# Substitutions in a minibinder against a Sey1/RHD3-like helical bundle

The target was a Sey1/RHD3-like three-helix bundle domain-containing protein.

Target sequence: MLGHIRSGTLDKVKEAFDKALKGGDGFSVVANNCIRSCMVQFYEACTDVVIEQTNWDTSKVREKLLRDIDGHVAIVRATKISELTSSYEVCL

Starting binder: PKISLKEVYELLFGIDYNYNFEGFSSELKKEAEKLKNVLNSGKDKDKEIKALIVKIISEFEKTISEEEKGKISKTLAETMKLAIKLLKVILKQ

All structures and binding effects were predicted by computation, and none was measured.

## The binder's N-terminus, helix 1 and helix 4

Mutant 1 was I3->P + E10->D. In the starting binder, I3 of the N-terminal loop lay against target Y88, and E10 of helix 1 hydrogen-bonded to target S28. Predicted binding was stronger, and this became the running best. P3 touched target L84, S87 and Y88, with a backbone hydrogen bond to Y88. D10 kept the bond to target S28 and added bonds to the backbone of F27 and S28. Proline probably stiffened the loop, while the shorter carboxylate seemed suited to capping the start of a target helix. Either could explain the gain.

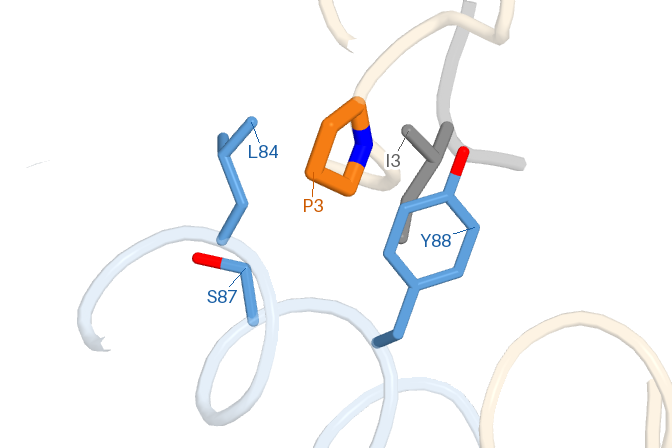
I3->P beside target L84, S87 and Y88, with the old side chain gray, the new one orange and target residues blue. Throughout, dashed lines are the polar contacts of just the one model drawn; the text counts only contacts that most of the models share.

Mutant 2 was N18->V + L86->V. Binder loop residue N18 grazed target R77, while L86 of helix 4 rested on target I81, L84, T85 and Y88. The calculation disfavored the pair. V18 remained marginal, and V86 lost target L84 and Y88. Valine was probably too short to span this largely hydrophobic patch.

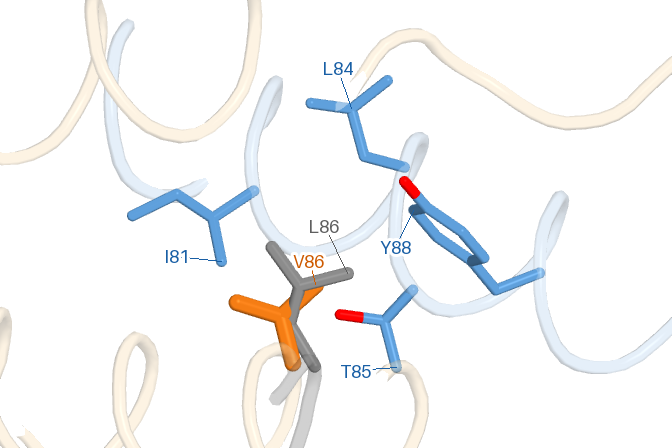
L86->V with target I81, L84, T85 and Y88.

Mutant 3 combined L11->Q + T75->W. Binder L11, in helix 1, sat among target F27, R77, K80, I81 and L84, and T75 of helix 4 brushed target A74. The modelled interface deteriorated. W75 reached target A74 and I75, but Q11 stopped packing against target R77 and I81. Placing a polar amide among nonpolar groups was a plausible cost.

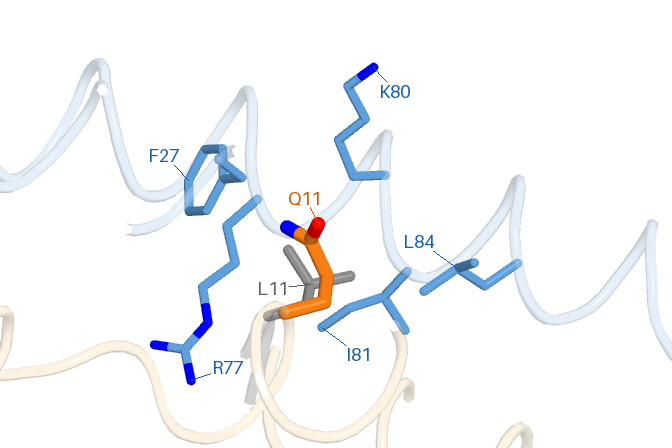
L11->Q with target F27, R77, K80, I81 and L84.

Mutant 4, E7->D + D10->A, altered helix 1, where E7 leaned on target L84 and D10 bonded to target F27 and S28. Predicted affinity was lower. D7 made no lasting contact, A10 lost the hydrogen bonds, and binder I15 left target F27 and A31. Removing the apparent helix cap probably hurt, although shortening E7 may have contributed.

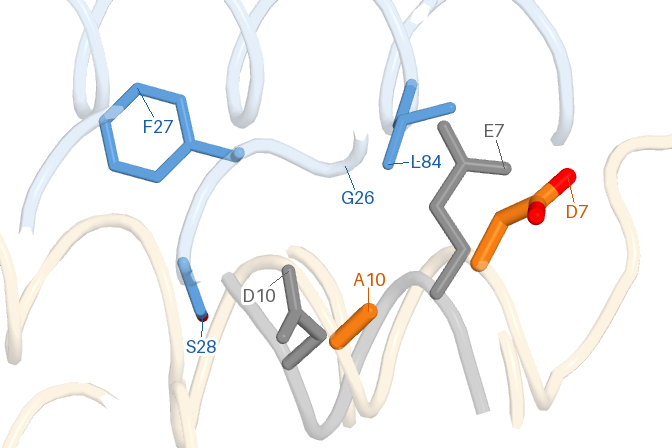
E7->D + D10->A with target G26, F27, S28 and L84.

Mutant 5 was L11->I + A83->L. Binder L11 occupied the pocket between target F27 and L84, and A83 of helix 4 just reached target I81. The pair was predicted to be neutral and was not kept. L83 now packed against target I81, while binder I11 and L12 lost that contact. The pocket seemed to accept another branched aliphatic residue, though gains and losses may have cancelled.

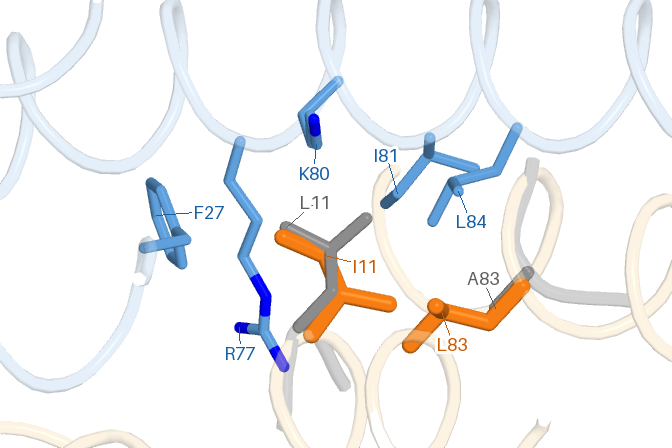
L11->I + A83->L with target F27, R77, K80, I81 and L84.

Mutant 6 carried D10->Q + L86->F + K92->R. Binder D10 bonded to target F27 and S28, L86 covered the patch around target L84, and K92 of helix 4 grazed target L92. The calculation strongly disfavored it. No reliable binding pose emerged, so contacts could not explain the result. Losing the carboxylate and crowding the patch with a ring were both possible causes.

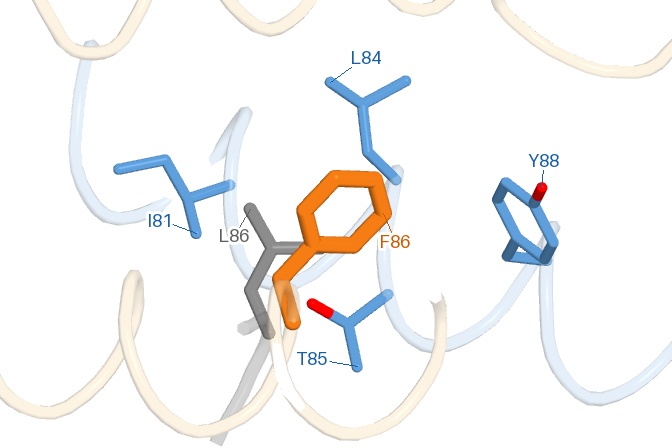
L86->F with target I81, L84, T85 and Y88.

Mutant 7 was L11->M + L82->M + V89->S. Binder L11 filled its pocket, while on helix 4, L82 touched target A78 and I81, and V89 touched target Y88 and E89. Predicted binding was weaker. M82 kept its neighbors, M11 lost target I81, and S89 exchanged its packing for a hydrogen bond to target E89. Reduced cover of target Y88 and the flexibility of methionine may both have mattered.

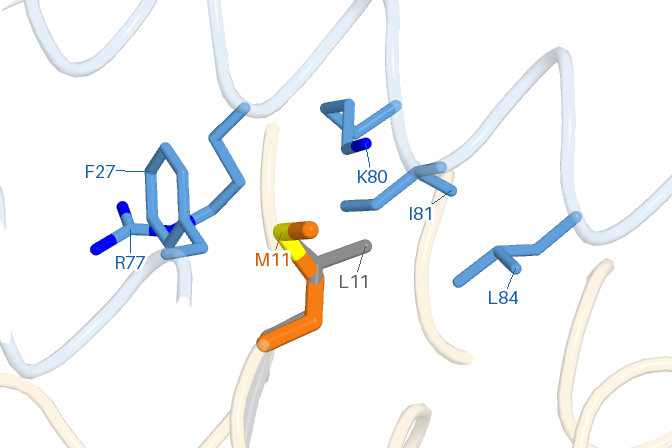
L11->M with target F27, R77, K80, I81 and L84.

Mutant 8, P1->S + M80->H, changed the binder's first residue and a helix 4 position, neither in steady contact with the target. The modelled interface improved, and both substitutions were carried forward. The new residues also stayed clear of the target, but backbone hydrogen bonds appeared from binder L12 to target R77 and from binder G14 to target N32. The effect was presumably indirect, and the contacts did not reveal its origin.

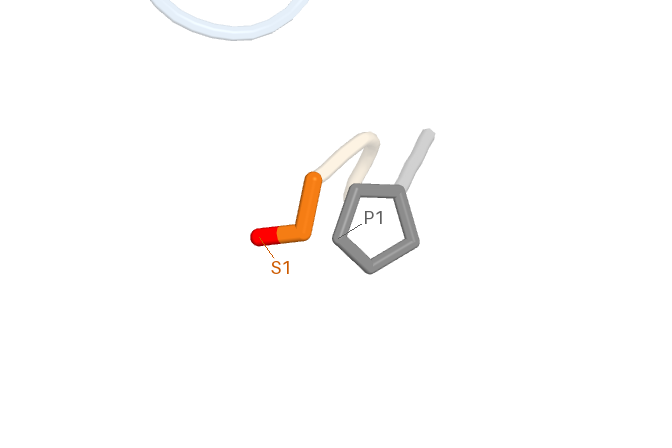
P1->S, with no target residue near enough to draw.

## The loop after helix 1 and the surface around target R77

Mutant 9 was L11->V + Y19->R + E22->L. Binder L11 sat in its pocket; in the following loop, Y19 lay against target R67 and E22 had no stable partner. Predicted affinity was higher, making this the running best. V11 retained target F27, K80 and L84 and the backbone bond to R77. R19 touched target L66 and formed a salt bridge with D70, L22 lay on target R77, and binder F21 gained target I35. Charge pairing and added loop packing plausibly helped, but no substitution was tested alone.

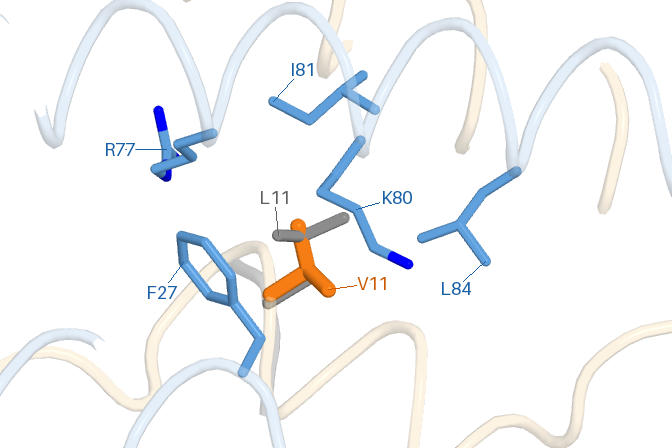
L11->V with target F27, R77, K80, I81 and L84.

Mutant 10 was V11->L + T79->L. Binder V11 touched target F27, K80 and L84, while T79 of helix 4 skimmed target R77, A78 and I81. The pair was predicted to be deleterious. L11 regained packing on target R77 and I81, and L79 met target A78, but binder G14 lost target N32 and binder R19 lost target L66. Since leucine at 11 had served in earlier designs, added bulk at 79 was the likelier cause.

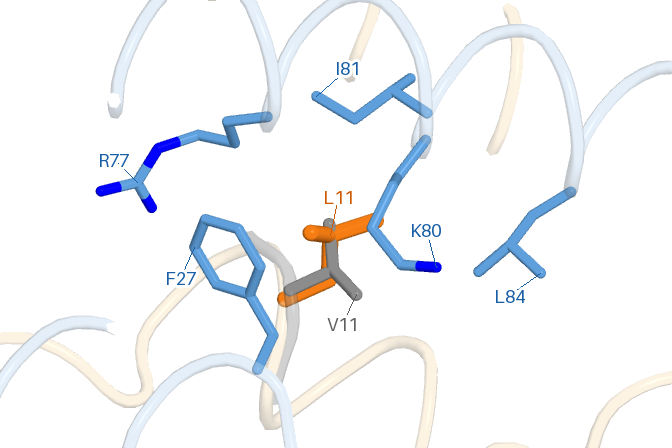
V11->L with target F27, R77, K80, I81 and L84.

Mutant 11 paired L22->A + Q93->I. Binder L22 rested on target R77, and the C-terminal Q93 on target Y88. Predicted binding was essentially unchanged, and the running best stayed. I93 touched target Y88 and L92, whereas A22 lost contact and the loop gave up its hold on target N32 and I35. Better terminal packing may have offset a looser loop.

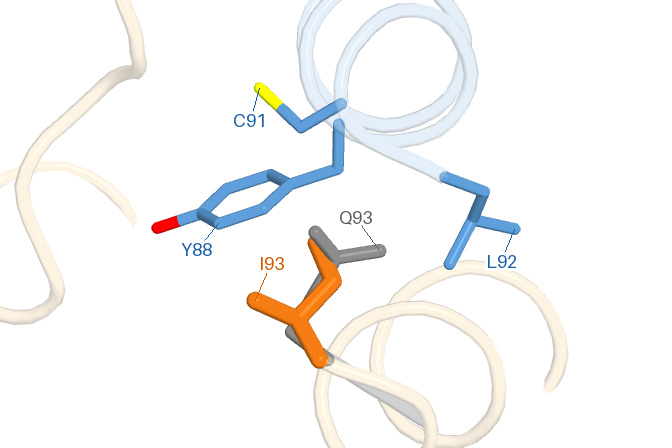
Q93->I with target Y88, C91 and L92.

## The target's C-terminal helix and the F27–S28 edge

Mutant 12 was K2->R + L82->F. Binder K2 lay along target Y88 and C91, and L82 touched target A78. The calculation favored neither version, so the pair was dropped. R2 and F82 kept the same partners, suggesting that these sites had room for larger side chains but little to offer them.

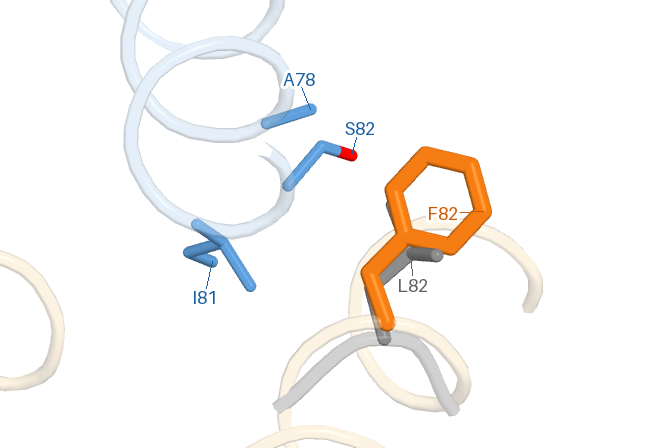
L82->F with target A78, I81 and S82.

Mutant 13 was D10->N + T79->Y. Binder D10 hydrogen-bonded to target F27 and S28, and T79 lightly touched target R77, A78 and I81. Predicted affinity was much lower. N10 still touched target S28 but lost the hydrogen bonds. Y79 packed against target R77 and I81, while binder V11 and L12 lost their backbone bonds to target R77. Asparagine is close to aspartate in size, so the charge probably mattered, though tyrosine may also have displaced helix 1.

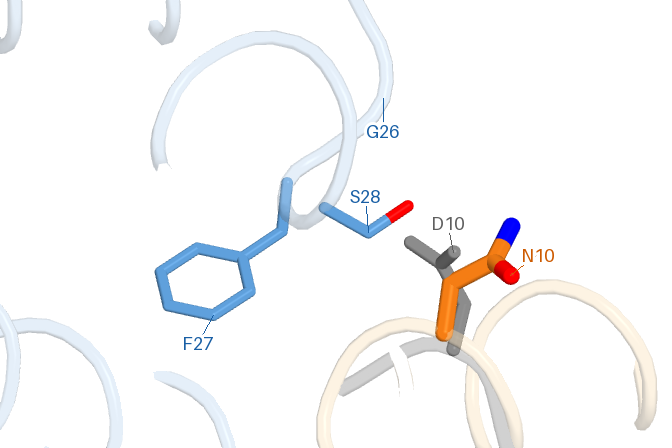
D10->N with target G26, F27 and S28.

Mutant 14 combined D16->Q + Q93->E. Binder loop residue D16 made a backbone hydrogen bond to target N32, and Q93 leaned on target Y88. The mutant was predicted to be neutral and was set aside. E93 kept its contact, but neither binder G14 nor Q16 bonded to target N32, and binder L86 lost target Y88. The bonds to target N32 thus appeared dispensable.

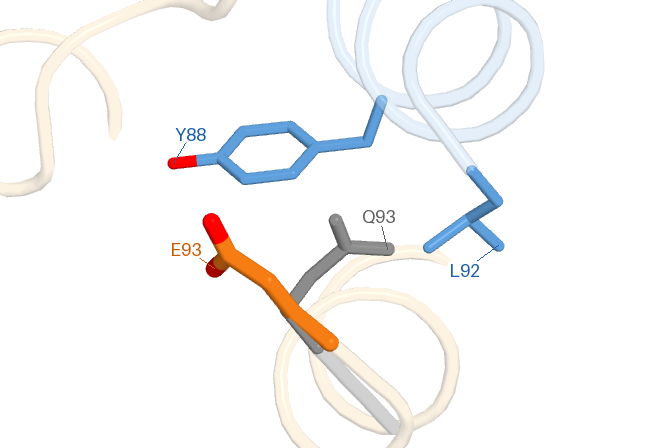
Q93->E with target Y88 and L92.

Mutant 15, V8->I + V11->F, changed helix 1, where V8 touched target Y88 and V11 touched target F27, K80 and L84. The modelled interface deteriorated. Both new residues kept those partners, but binder P3 lost target S87, E7 lost target L84, and G14 lost target N32. The extra volume may have pushed neighboring binder segments away.

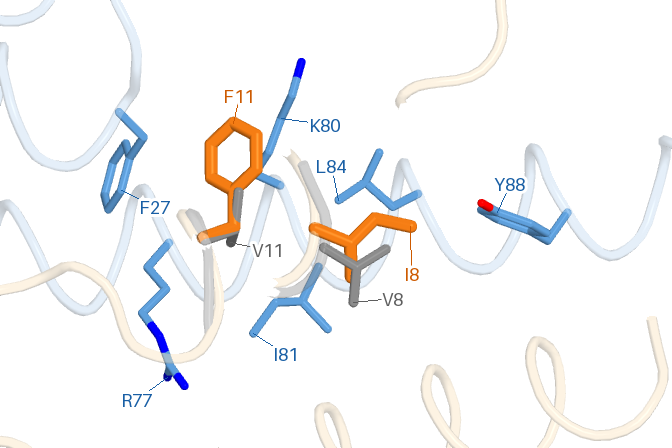
V8->I + V11->F with target F27, R77, K80, I81, L84 and Y88.

Mutant 16 was L12->E + K85->R. Binder L12, in helix 1, touched target I81 and made a backbone bond to R77; K85 of helix 4 lay on target T85. Predicted affinity held about level, leaving the running best in place. E12 preserved leucine's contacts, as might be expected for a bond made through the backbone. R85 added a salt bridge with target E89, perhaps too exposed to contribute much.

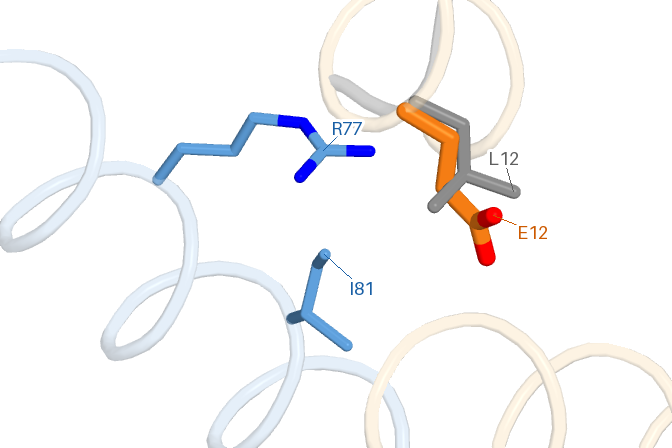
L12->E with target R77 and I81.

## The hydrophobic center and the flanking loops

Mutant 17 was V11->L + F21->K. Binder V11 sat in its pocket, and loop residue F21 lay against target I35, D70 and V73. The pair was predicted to be neutral and was not adopted. L11 again added packing on target R77 and I81, while K21 made no steady contact. Either the larger leucine compensated, or the aromatic ring contributed less than its contacts suggested.

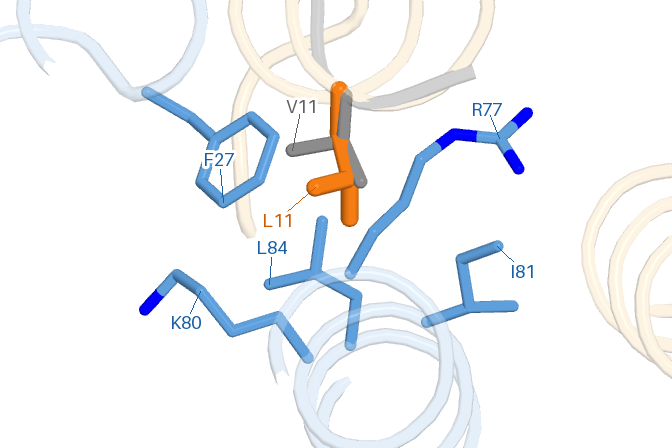
V11->L with target F27, R77, K80, I81 and L84.

Mutant 18 carried L5->G + L86->W. Binder L5 of helix 1 brushed target Y88, and L86 spanned target I81, L84, T85 and Y88. Predicted binding was weaker. W86 kept these partners, but binder K2 lost target Y88, and P3 lost target L84 and S87. The indole may have crowded the N-terminal loop, or glycine may have loosened helix 1.

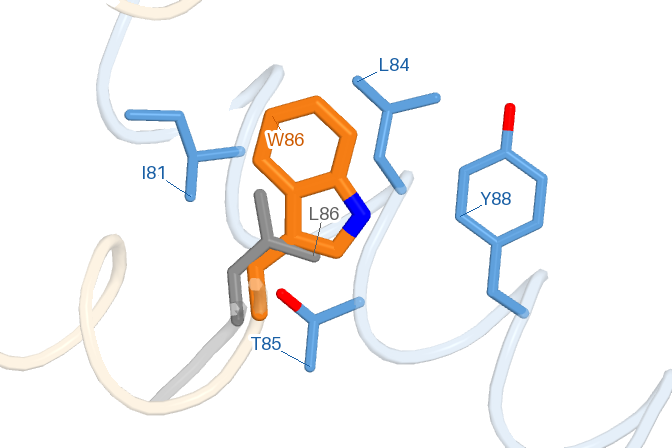
L86->W with target I81, L84, T85 and Y88.

Mutant 19 was L22->V + A83->K. Binder L22 lay on target R77, and A83 grazed target I81. The calculation disfavored it. V22 lost contact and K83 remained marginal. Binder E7 gained a salt bridge with target K80, but backbone bonds to target R77 and N32 disappeared, as did packing on I35. Because alanine at 22 had been tolerated in mutant 11, a charge near hydrophobic target I81 was the more likely cause.

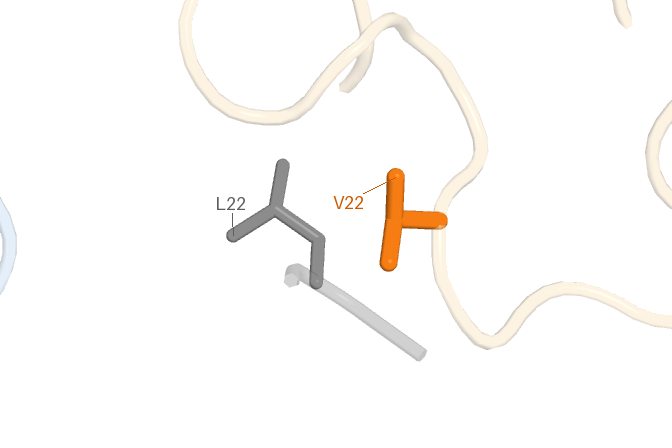
L22->V, with the old binder laid onto the new pose and no target residue near enough to draw.

## The whole interface

The overall best was mutant 9, carrying P1->S + I3->P + E10->D + L11->V + Y19->R + E22->L + M80->H. Its predicted binding was much stronger than that of the starting binder, and its interface was modelled with confidence.

Final binder: SKPSLKEVYDVLFGIDYNRNFLGFSSELKKEAEKLKNVLNSGKDKDKEIKALIVKIISEFEKTISEEEKGKISKTLAETHKLAIKLLKVILKQ

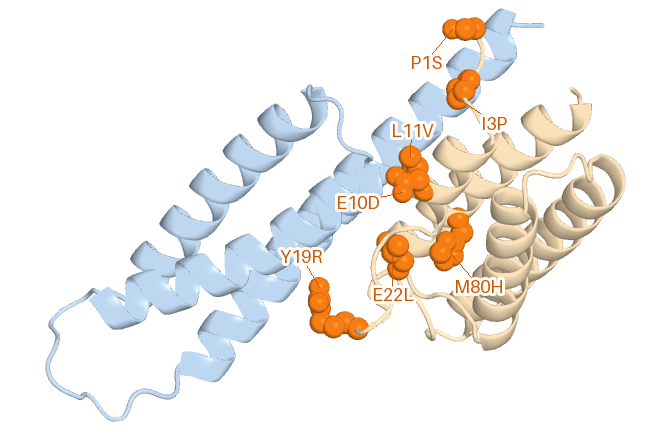
The final complex, with the target pale blue, the binder pale orange and side chains that differ from the start as orange spheres.

Substitutions always came in groups, so preferences at single positions remained inferences. The predictions favored aspartate at binder position 10, bonded to the helix start at target F27 and S28. They also favored moderately sized nonpolar side chains along the target's C-terminal helix: proline at binder position 3, valine, leucine or isoleucine at 11, leucine at 86 and valine at 89. Backbone bonds from binder positions 11 and 12 to target R77 accompanied this packing, as did a salt bridge from binder R19 to target D70. Binder positions 2, 12, 16, 21, 85 and 93 appeared tolerant of the alternatives tried.

The calculation disfavored mutants that removed the carboxylate at binder position 10, put glutamine, methionine or phenylalanine at 11, shortened L86 or made it aromatic, enlarged T79, or placed lysine at 83 or serine at 89. Overall, the predictions favored a short acidic anchor at target F27 and S28, beside close aliphatic packing over target I81, L84 and Y88 without added bulk.